# Shaping a minibinder against ribosomal protein uS9

The surface covered by the binder was a largely helical face of uS9, a protein of the small ribosomal subunit, here from Gammaproteobacteria. Methionine, valine and leucine side chains lay along one helix, with acidic residues at either end and a phenylalanine on a neighboring loop. The binder, a 70-residue protein with a helix and five strands, rested its sheet against this face. All effects on binding described here, like the structures behind them, were computed rather than measured.

Target sequence: MAKKLEQSLGTGRRKSSSARVFLRPGKGSITVNDRSLDNFFGRETDRMVVMQPLVLLDVVNKFDILATIKGGGTTGQAGALRHGITRALIKYEKEQEGSENGYGSWHKALKTAGFVTRDPREVERKKVGRHKARKNIQFSKR

Starting binder sequence: MVEKLLKYLRERFKVKLVYESKNIRAFRLRDKNDNVVGIVQLVPDKGKYDVEIMFFEDGKHYTKRFEIEQ

At the outset, binder I39 lay against target Q52, V55 and L56, while binder F56 met target L56, A113 and F115. Each variant was built from, and compared with, the best design so far, called the working design.

## Variant 1

Y19->H + R28->Y + Q41->L was predicted to destabilize the complex greatly. Binder Y19, on strand 1, had rested on target V60 and N61, and binder R28, on strand 2, had grazed target V55 through D58. On strand 3, Q41 had formed a hydrogen bond to the target M48 backbone, which a leucine side chain cannot make. No reliable binding arrangement emerged, so the cause remained uncertain, and the starting design was kept.

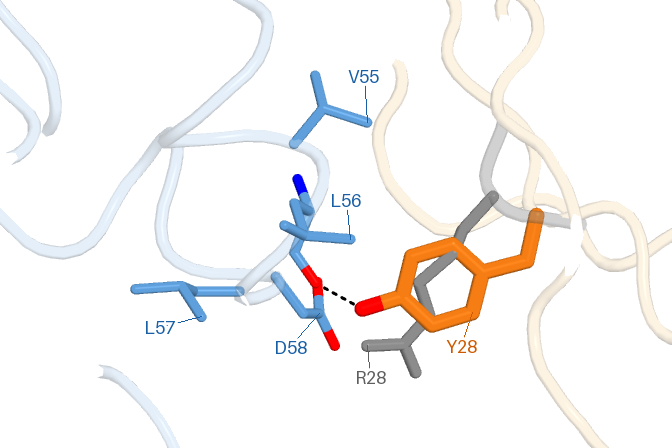
Binder R28->Y, with the old side chain in gray, the new one in orange, and target V55, L56, L57 and D58 in blue. Each close-up shows one of several predicted models, with close polar atoms joined by dashes; only those that persist from model to model count as bonds in the text.

## Variant 2

A26->M + E57->K + H61->Q was predicted to stabilize the complex. On strand 2, binder A26 had reached only target V55, whereas methionine also reached M48, M51 and Q52, suggesting that its long, flexible side chain covered the helix better. Binder Q61 kept the hydrogen bond to the target A113 backbone but gave up target F115, and position 57 still only brushed target T112.

As the binder shifted, its I24 met target E44 and M48, and its D50 escaped the like charge of target E44. Binder Q41 switched its hydrogen bond from target M48 to Q52. No substitution could be credited alone, and all three entered the working design.

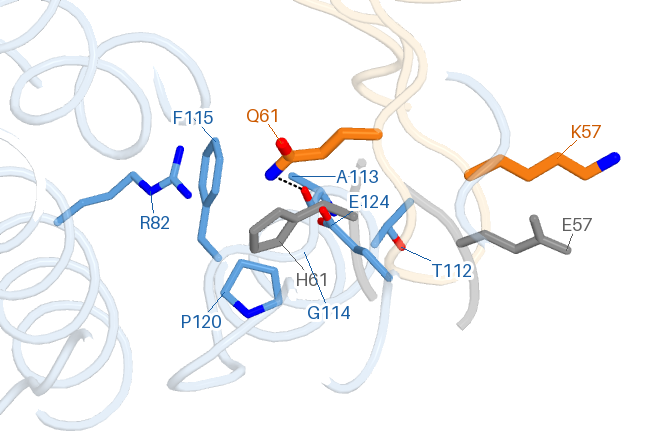
Binder H61->Q and E57->K, with target residues including T112, A113 and F115.

## Variant 3

M1->G + V18->A + V43->L + M54->I was predicted to stabilize the complex further. On strand 1, the smaller A18 kept target V55 but released D58; on strand 3, L43 kept target E44 but released M48. Binder I54 only skimmed target Q52, where methionine had packed, and position 1 had no lasting contact. A shift let binder N23 hydrogen-bond to target E44, but the contacts did not clearly explain the gain. All four substitutions were carried forward.

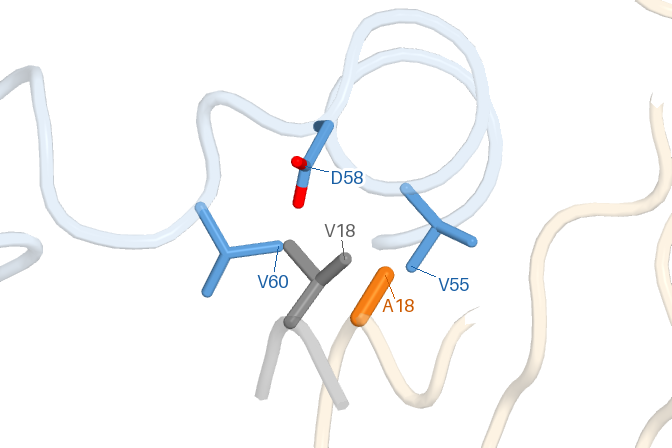
Binder V18->A beside target V55, D58 and V60.

## Variant 4

E20->V + R30->L + K60->R left predicted stability about the same. Binder positions 20 and 30 stayed off the interface. On strand 5, R60 traded packing against target V123 for a salt bridge with target E124. Binder R28 gained hydrogen bonds to the target backbone, but binder K16 lost its salt bridge to target D58, so gains and losses may have cancelled. The working design was unchanged.

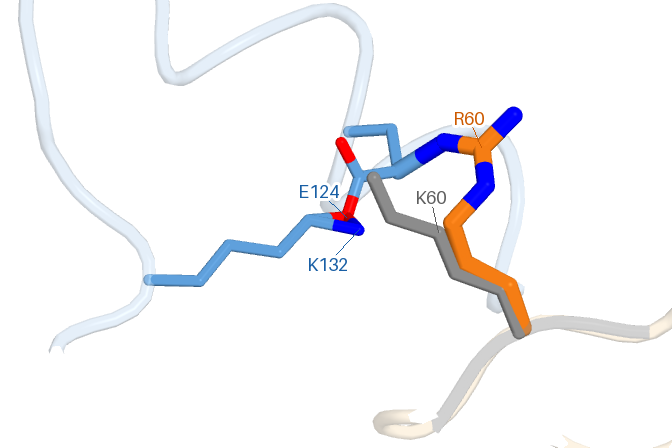
Binder K60->R near target E124 and K132, with the old binder superimposed on the new pose.

## Variant 5

Q41->E + K60->R + I68->V was predicted neither to stabilize nor to destabilize the complex, and was set aside. Binder E41 preserved the packing against target M48 and the hydrogen bond to target Q52, plausibly because glutamate matches glutamine in size and also accepts hydrogen bonds. This time binder R60 merely grazed target T112, so its earlier salt bridge did not recur. Binder position 68 remained unengaged.

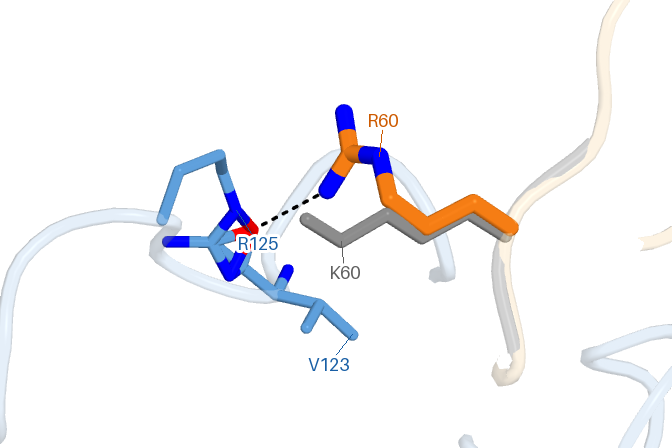
Binder K60->R with target V123 and R125.

## Variant 6

With K7->D + Q41->E + E67->Q, predicted stability again hardly moved. The charge reversal at position 7 lay on the binder helix, out of steady contact, and E41 reproduced the interactions of glutamine. Binder position 67 lost a glancing contact with target R134, and binder K60 left target V123, suggesting that neither contact mattered much. Nothing was carried forward.

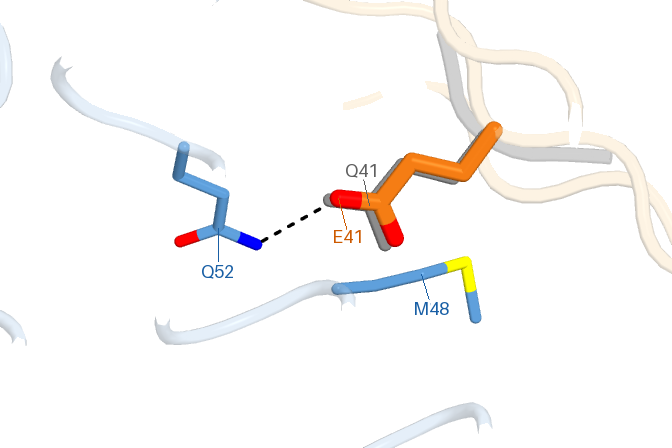
Binder Q41->E beside target M48 and Q52.

## Variant 7

S21->A + K60->R + K64->Y made no appreciable difference to modelled stability. On strand 5, Y64 packed against target I137, where lysine had found no steady partner. Binder A21 lost serine's faint contact with target D38, and binder R60 slipped off target V123. An aromatic ring suits an isoleucine neighbor, but the combination brought no net benefit and was not adopted.

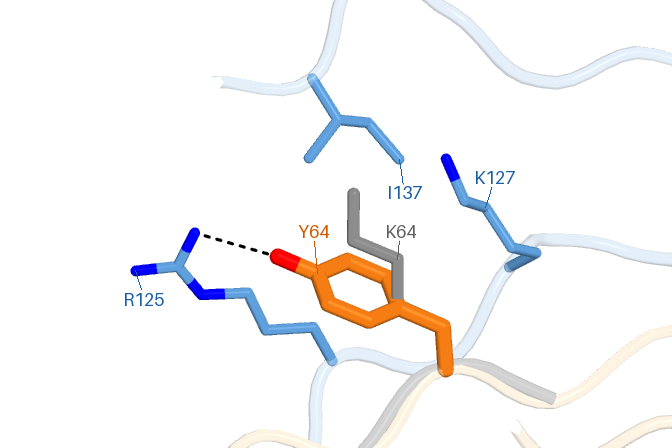
Binder K64->Y near target R125, K127 and I137, with the old binder overlaid on the new pose.

## Variant 8

Y8->H + N23->Q + I39->F + F56->V was predicted to destabilize the complex severely, and was discarded. On strand 4, the short V56 no longer reached target L56 or F115. On strand 3, the bulky F39 picked up target F115 but lost V55. Disturbed hydrophobic packing was a likely cause, although binder position 8 also lost target F139, and position 23 its hydrogen bond to target E44.

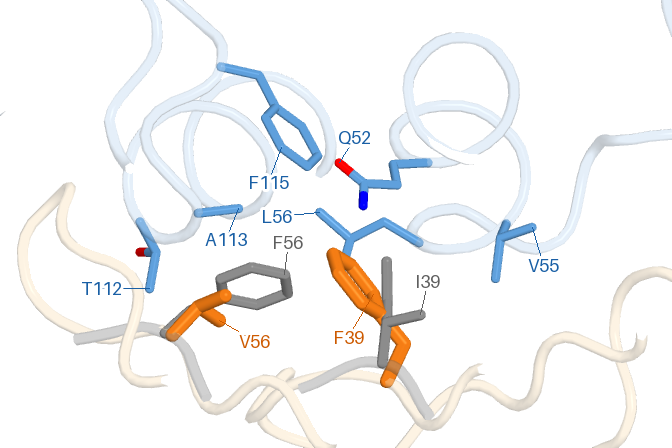
Binder F56->V and I39->F among target Q52, V55, L56, T112, A113 and F115.

## Variant 9

K32->S + D45->R + K48->M was essentially neutral for predicted stability. These binder positions, in a loop and on strands 3 and 4, had no persistent target contact before or after, which probably explained why their charges could be altered. The working design stayed as it was.

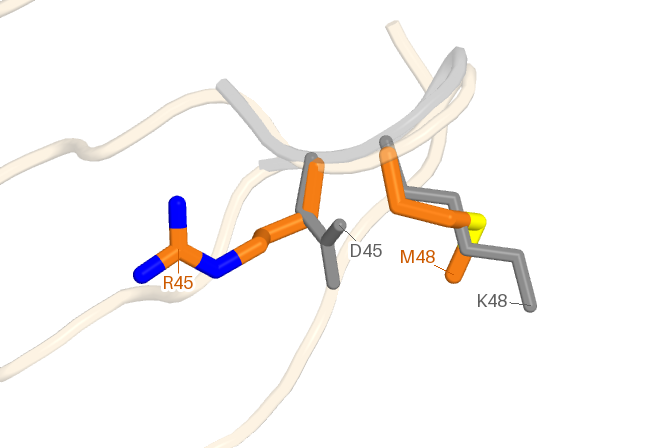
Binder D45->R and K48->M, with no target residue near enough to be shown.

## Variant 10

R28->K + F56->Q + K60->E + R65->E was predicted to destabilize the complex sharply. Binder R28 had formed a salt bridge with target D58, and binder F56 had covered target L56, T112, A113 and F115, a mostly nonpolar patch ill suited to glutamine. The other substitutions reversed charges on strand 5, near target V123 and R125. The variant could not be placed reliably on the target, leaving its contacts unknown, and it was dropped.

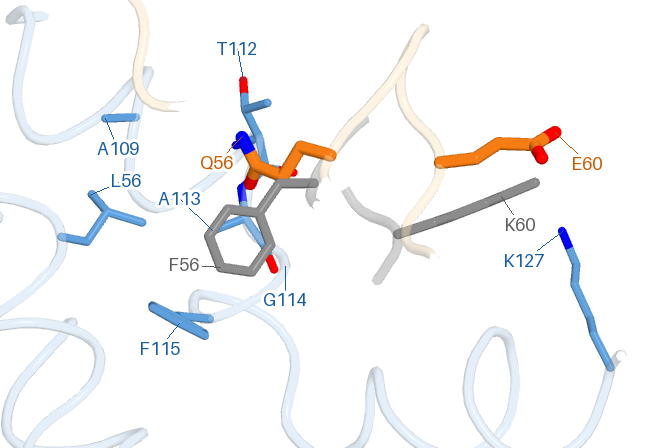
Binder F56->Q and K60->E, superimposed on the earlier design's pose, with target residues including L56, F115 and K127.

## Variant 11

F27->Y + Q41->E + E67->Q + I68->V gave a complex of much the same computed stability. On strand 2, tyrosine only brushed target V55, as phenylalanine had, so its hydroxyl apparently added little. Binder E41 again held target M48 and Q52, while binder Q67 and V68 had no steady partners. The variant was not retained.

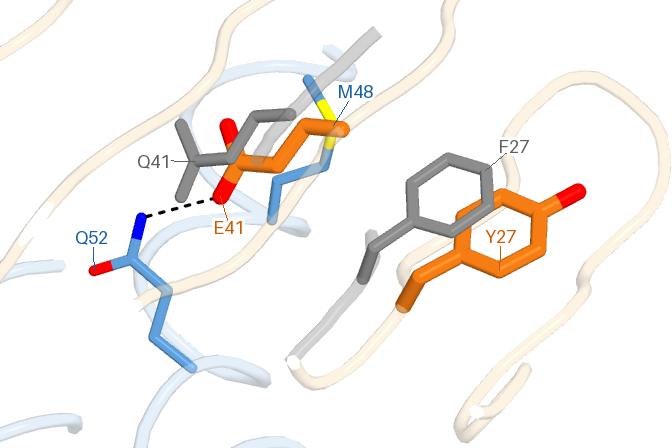
Binder Q41->E and F27->Y with target M48 and Q52.

## Variant 12

N23->Y + M26->Q + L43->I + R65->A was predicted to destabilize the complex markedly. Binder Q26 hydrogen-bonded to the target M48 backbone but lost methionine's packing against target M51 and Q52. Binder Y23 touched target E44 without a hydrogen bond, and position 43 moved from target E44 to M48.

Strand 5 meanwhile gained backbone hydrogen bonds, from binder A65 to target K126 and V128 and from binder Q61 to target V123. Poorer coverage of the target helix may have outweighed them. The working design was kept.

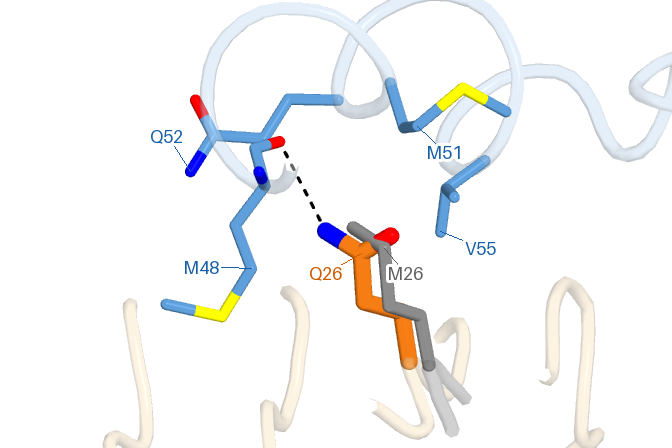
Binder M26->Q against target M48, M51, Q52 and V55.

## Variant 13

K16->A + K64->Q + R65->Y scarcely altered predicted stability. Binder Y65 removed a clash of positive charges with target R125, packed along target R125 through K127, and paired its backbone with target K126 and V128. Binder Q64 gained target V128, I137 and Q138. However, binder A16 forfeited the salt bridge to target D58. That loss may have offset the gains, or the new contacts may have been worth little. The substitutions were not kept.

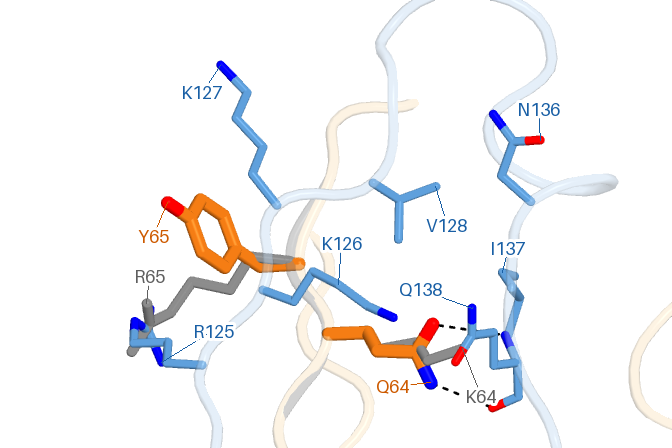
Binder K64->Q and R65->Y near target R125 through V128 and N136 through Q138, with the old binder overlaid on the new pose.

## Variant 14

N33->D + D45->R + E67->Q + E69->P was predicted to leave the complex about as stable as before. Binder positions 33 and 69 stayed out of contact, R45 just reached target E44, and Q67 drifted from target R134. Binder N23 lost its hydrogen bond to target E44 without evident cost, suggesting that the bond was dispensable. The working design stood.

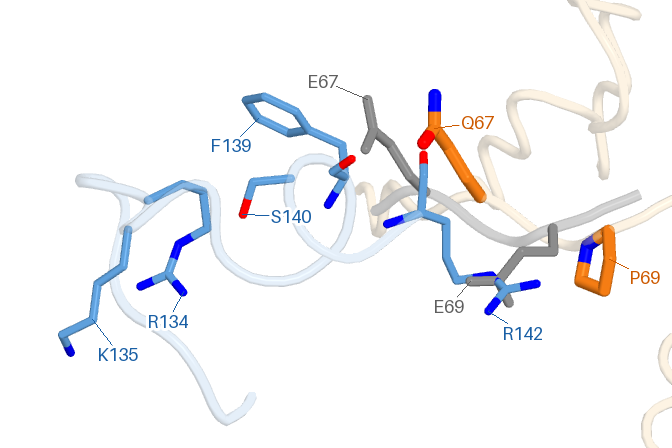
Binder E67->Q and E69->P with target residues including R134, K135 and F139.

## Variant 15

R28->K + D50->N + F56->M + F66->Q was predicted to destabilize the complex strongly, and was rejected. Binder K28 preserved the salt bridge to target D58, and position 50 remained unengaged. Binder M56 kept target A113 and F115 but lost L56 and T112, while on strand 5, Q66 lost target I137. Removal of the aromatic rings was the likeliest explanation, though their contributions could not be separated.

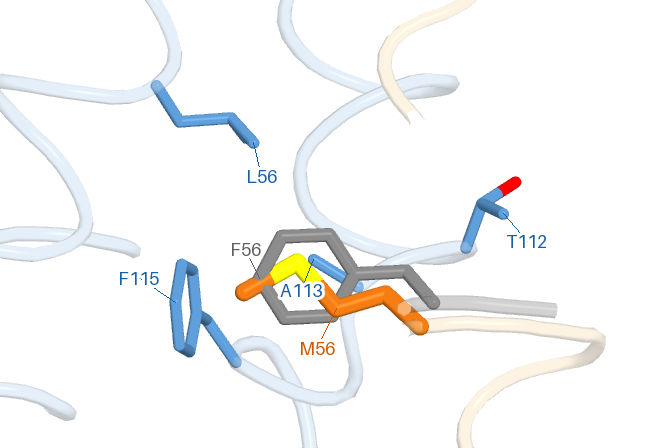
Binder F56->M beside target L56, T112, A113 and F115.

## Variant 16

A18->V + D50->N + I68->V had little effect on predicted stability. The restored binder V18 touched target D58 and V60 as well as V55, while the other two positions had no steady contact. Binder N23 lost its hydrogen bond and K60 its packing. Either small nonpolar side chain seemed acceptable at position 18, and the working design kept alanine.

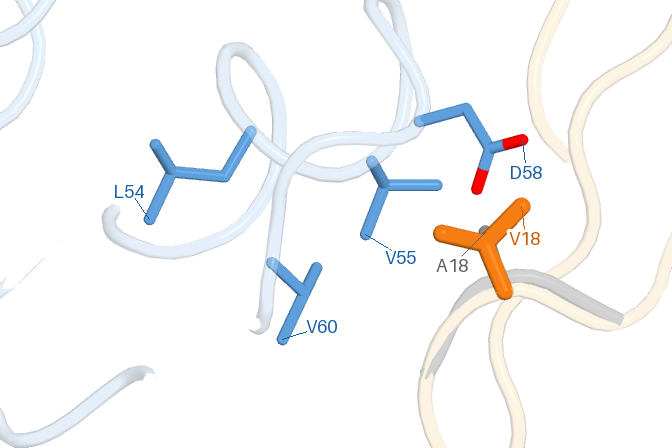
Binder A18->V near target L54, V55, D58 and V60.

## Variant 17

F27->I + I39->L + Q61->I + R65->I was predicted to destabilize the complex by a wide margin. Binder I27 and L39 kept their predecessors' partners, and I65 had none. On strand 5, the nonpolar I61 lost glutamine's hydrogen bond to the target A113 backbone. Nearby, binder G59 lost its backbone bond to target T112, and binder F56 parted from target F115, suggesting that this whole edge had loosened. The variant was discarded.

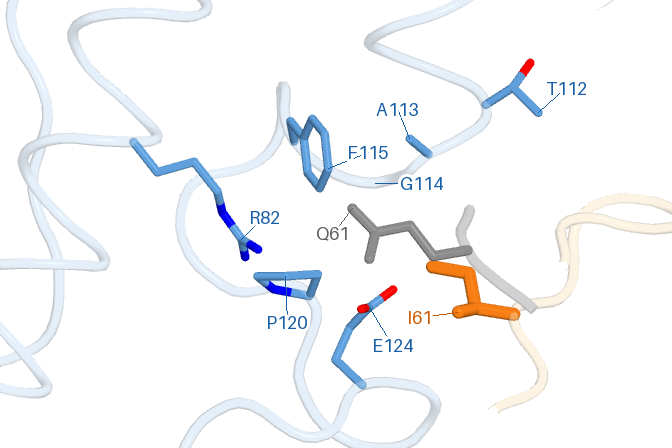
Binder Q61->I with target residues including T112, A113, G114 and F115.

## Variant 18

S21->A + Q41->E + E52->K + E69->D produced no clear change in computed stability. Binder E41 again kept target M48 and Q52, and A21 shed only a marginal contact with target D38. Binder positions 52 and 69 had no steady partners, which probably made the charge reversal on strand 4 tolerable. The working design was retained.

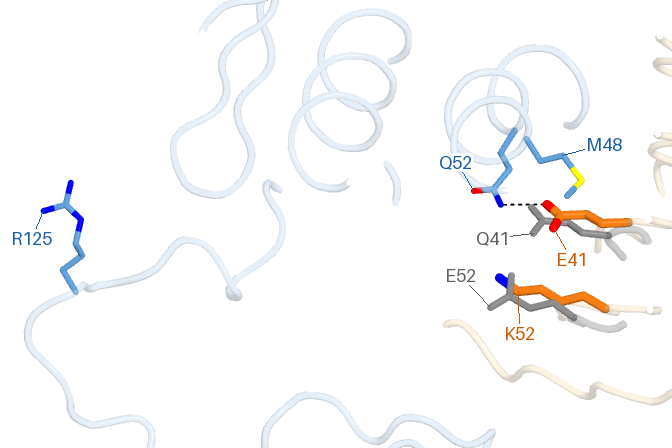
Binder Q41->E and E52->K with target M48, Q52 and R125.

## What the target wanted from a binder

The best design overall was variant 3, carrying M1->G + V18->A + A26->M + V43->L + M54->I + E57->K + H61->Q. Together, these substitutions were predicted to stabilize the complex greatly relative to the start.

Final binder sequence: GVEKLLKYLRERFKVKLAYESKNIRMFRLRDKNDNVVGIVQLLPDKGKYDVEIIFFKDGKQYTKRFEIEQ

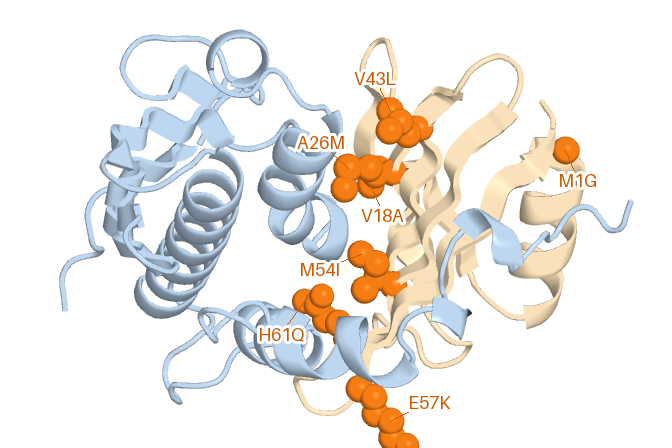
The whole final complex, with the target in pale blue, the binder in pale orange, and side chains that differ from the start as orange spheres.

The predictions favored nonpolar coverage of the target helix from M48 to L56, supplied by a long methionine at binder position 26 and isoleucine at 39. Beside them, either glutamine or glutamate at 41 could hydrogen-bond to target Q52. Around target T112, A113 and F115, they favored phenylalanine at binder position 56, supported by the G59 backbone and a hydrogen-bonding side chain at 61. At the rim, binder K16 and R28 complemented the negative charge of target D58, and binder Y8 and F66 laid aromatic side chains against target F139 and I137.

The clearest change to avoid was a smaller or polar replacement for binder F56. Variants that altered binder R28 or I39, put a polar residue at 26, or removed the hydrogen bond at 61 also fared much worse in prediction. Because substitutions always came in groups, each of these assignments remained an inference. Changing charges away from the interface, or adding contacts along strand 5, brought no net predicted gain.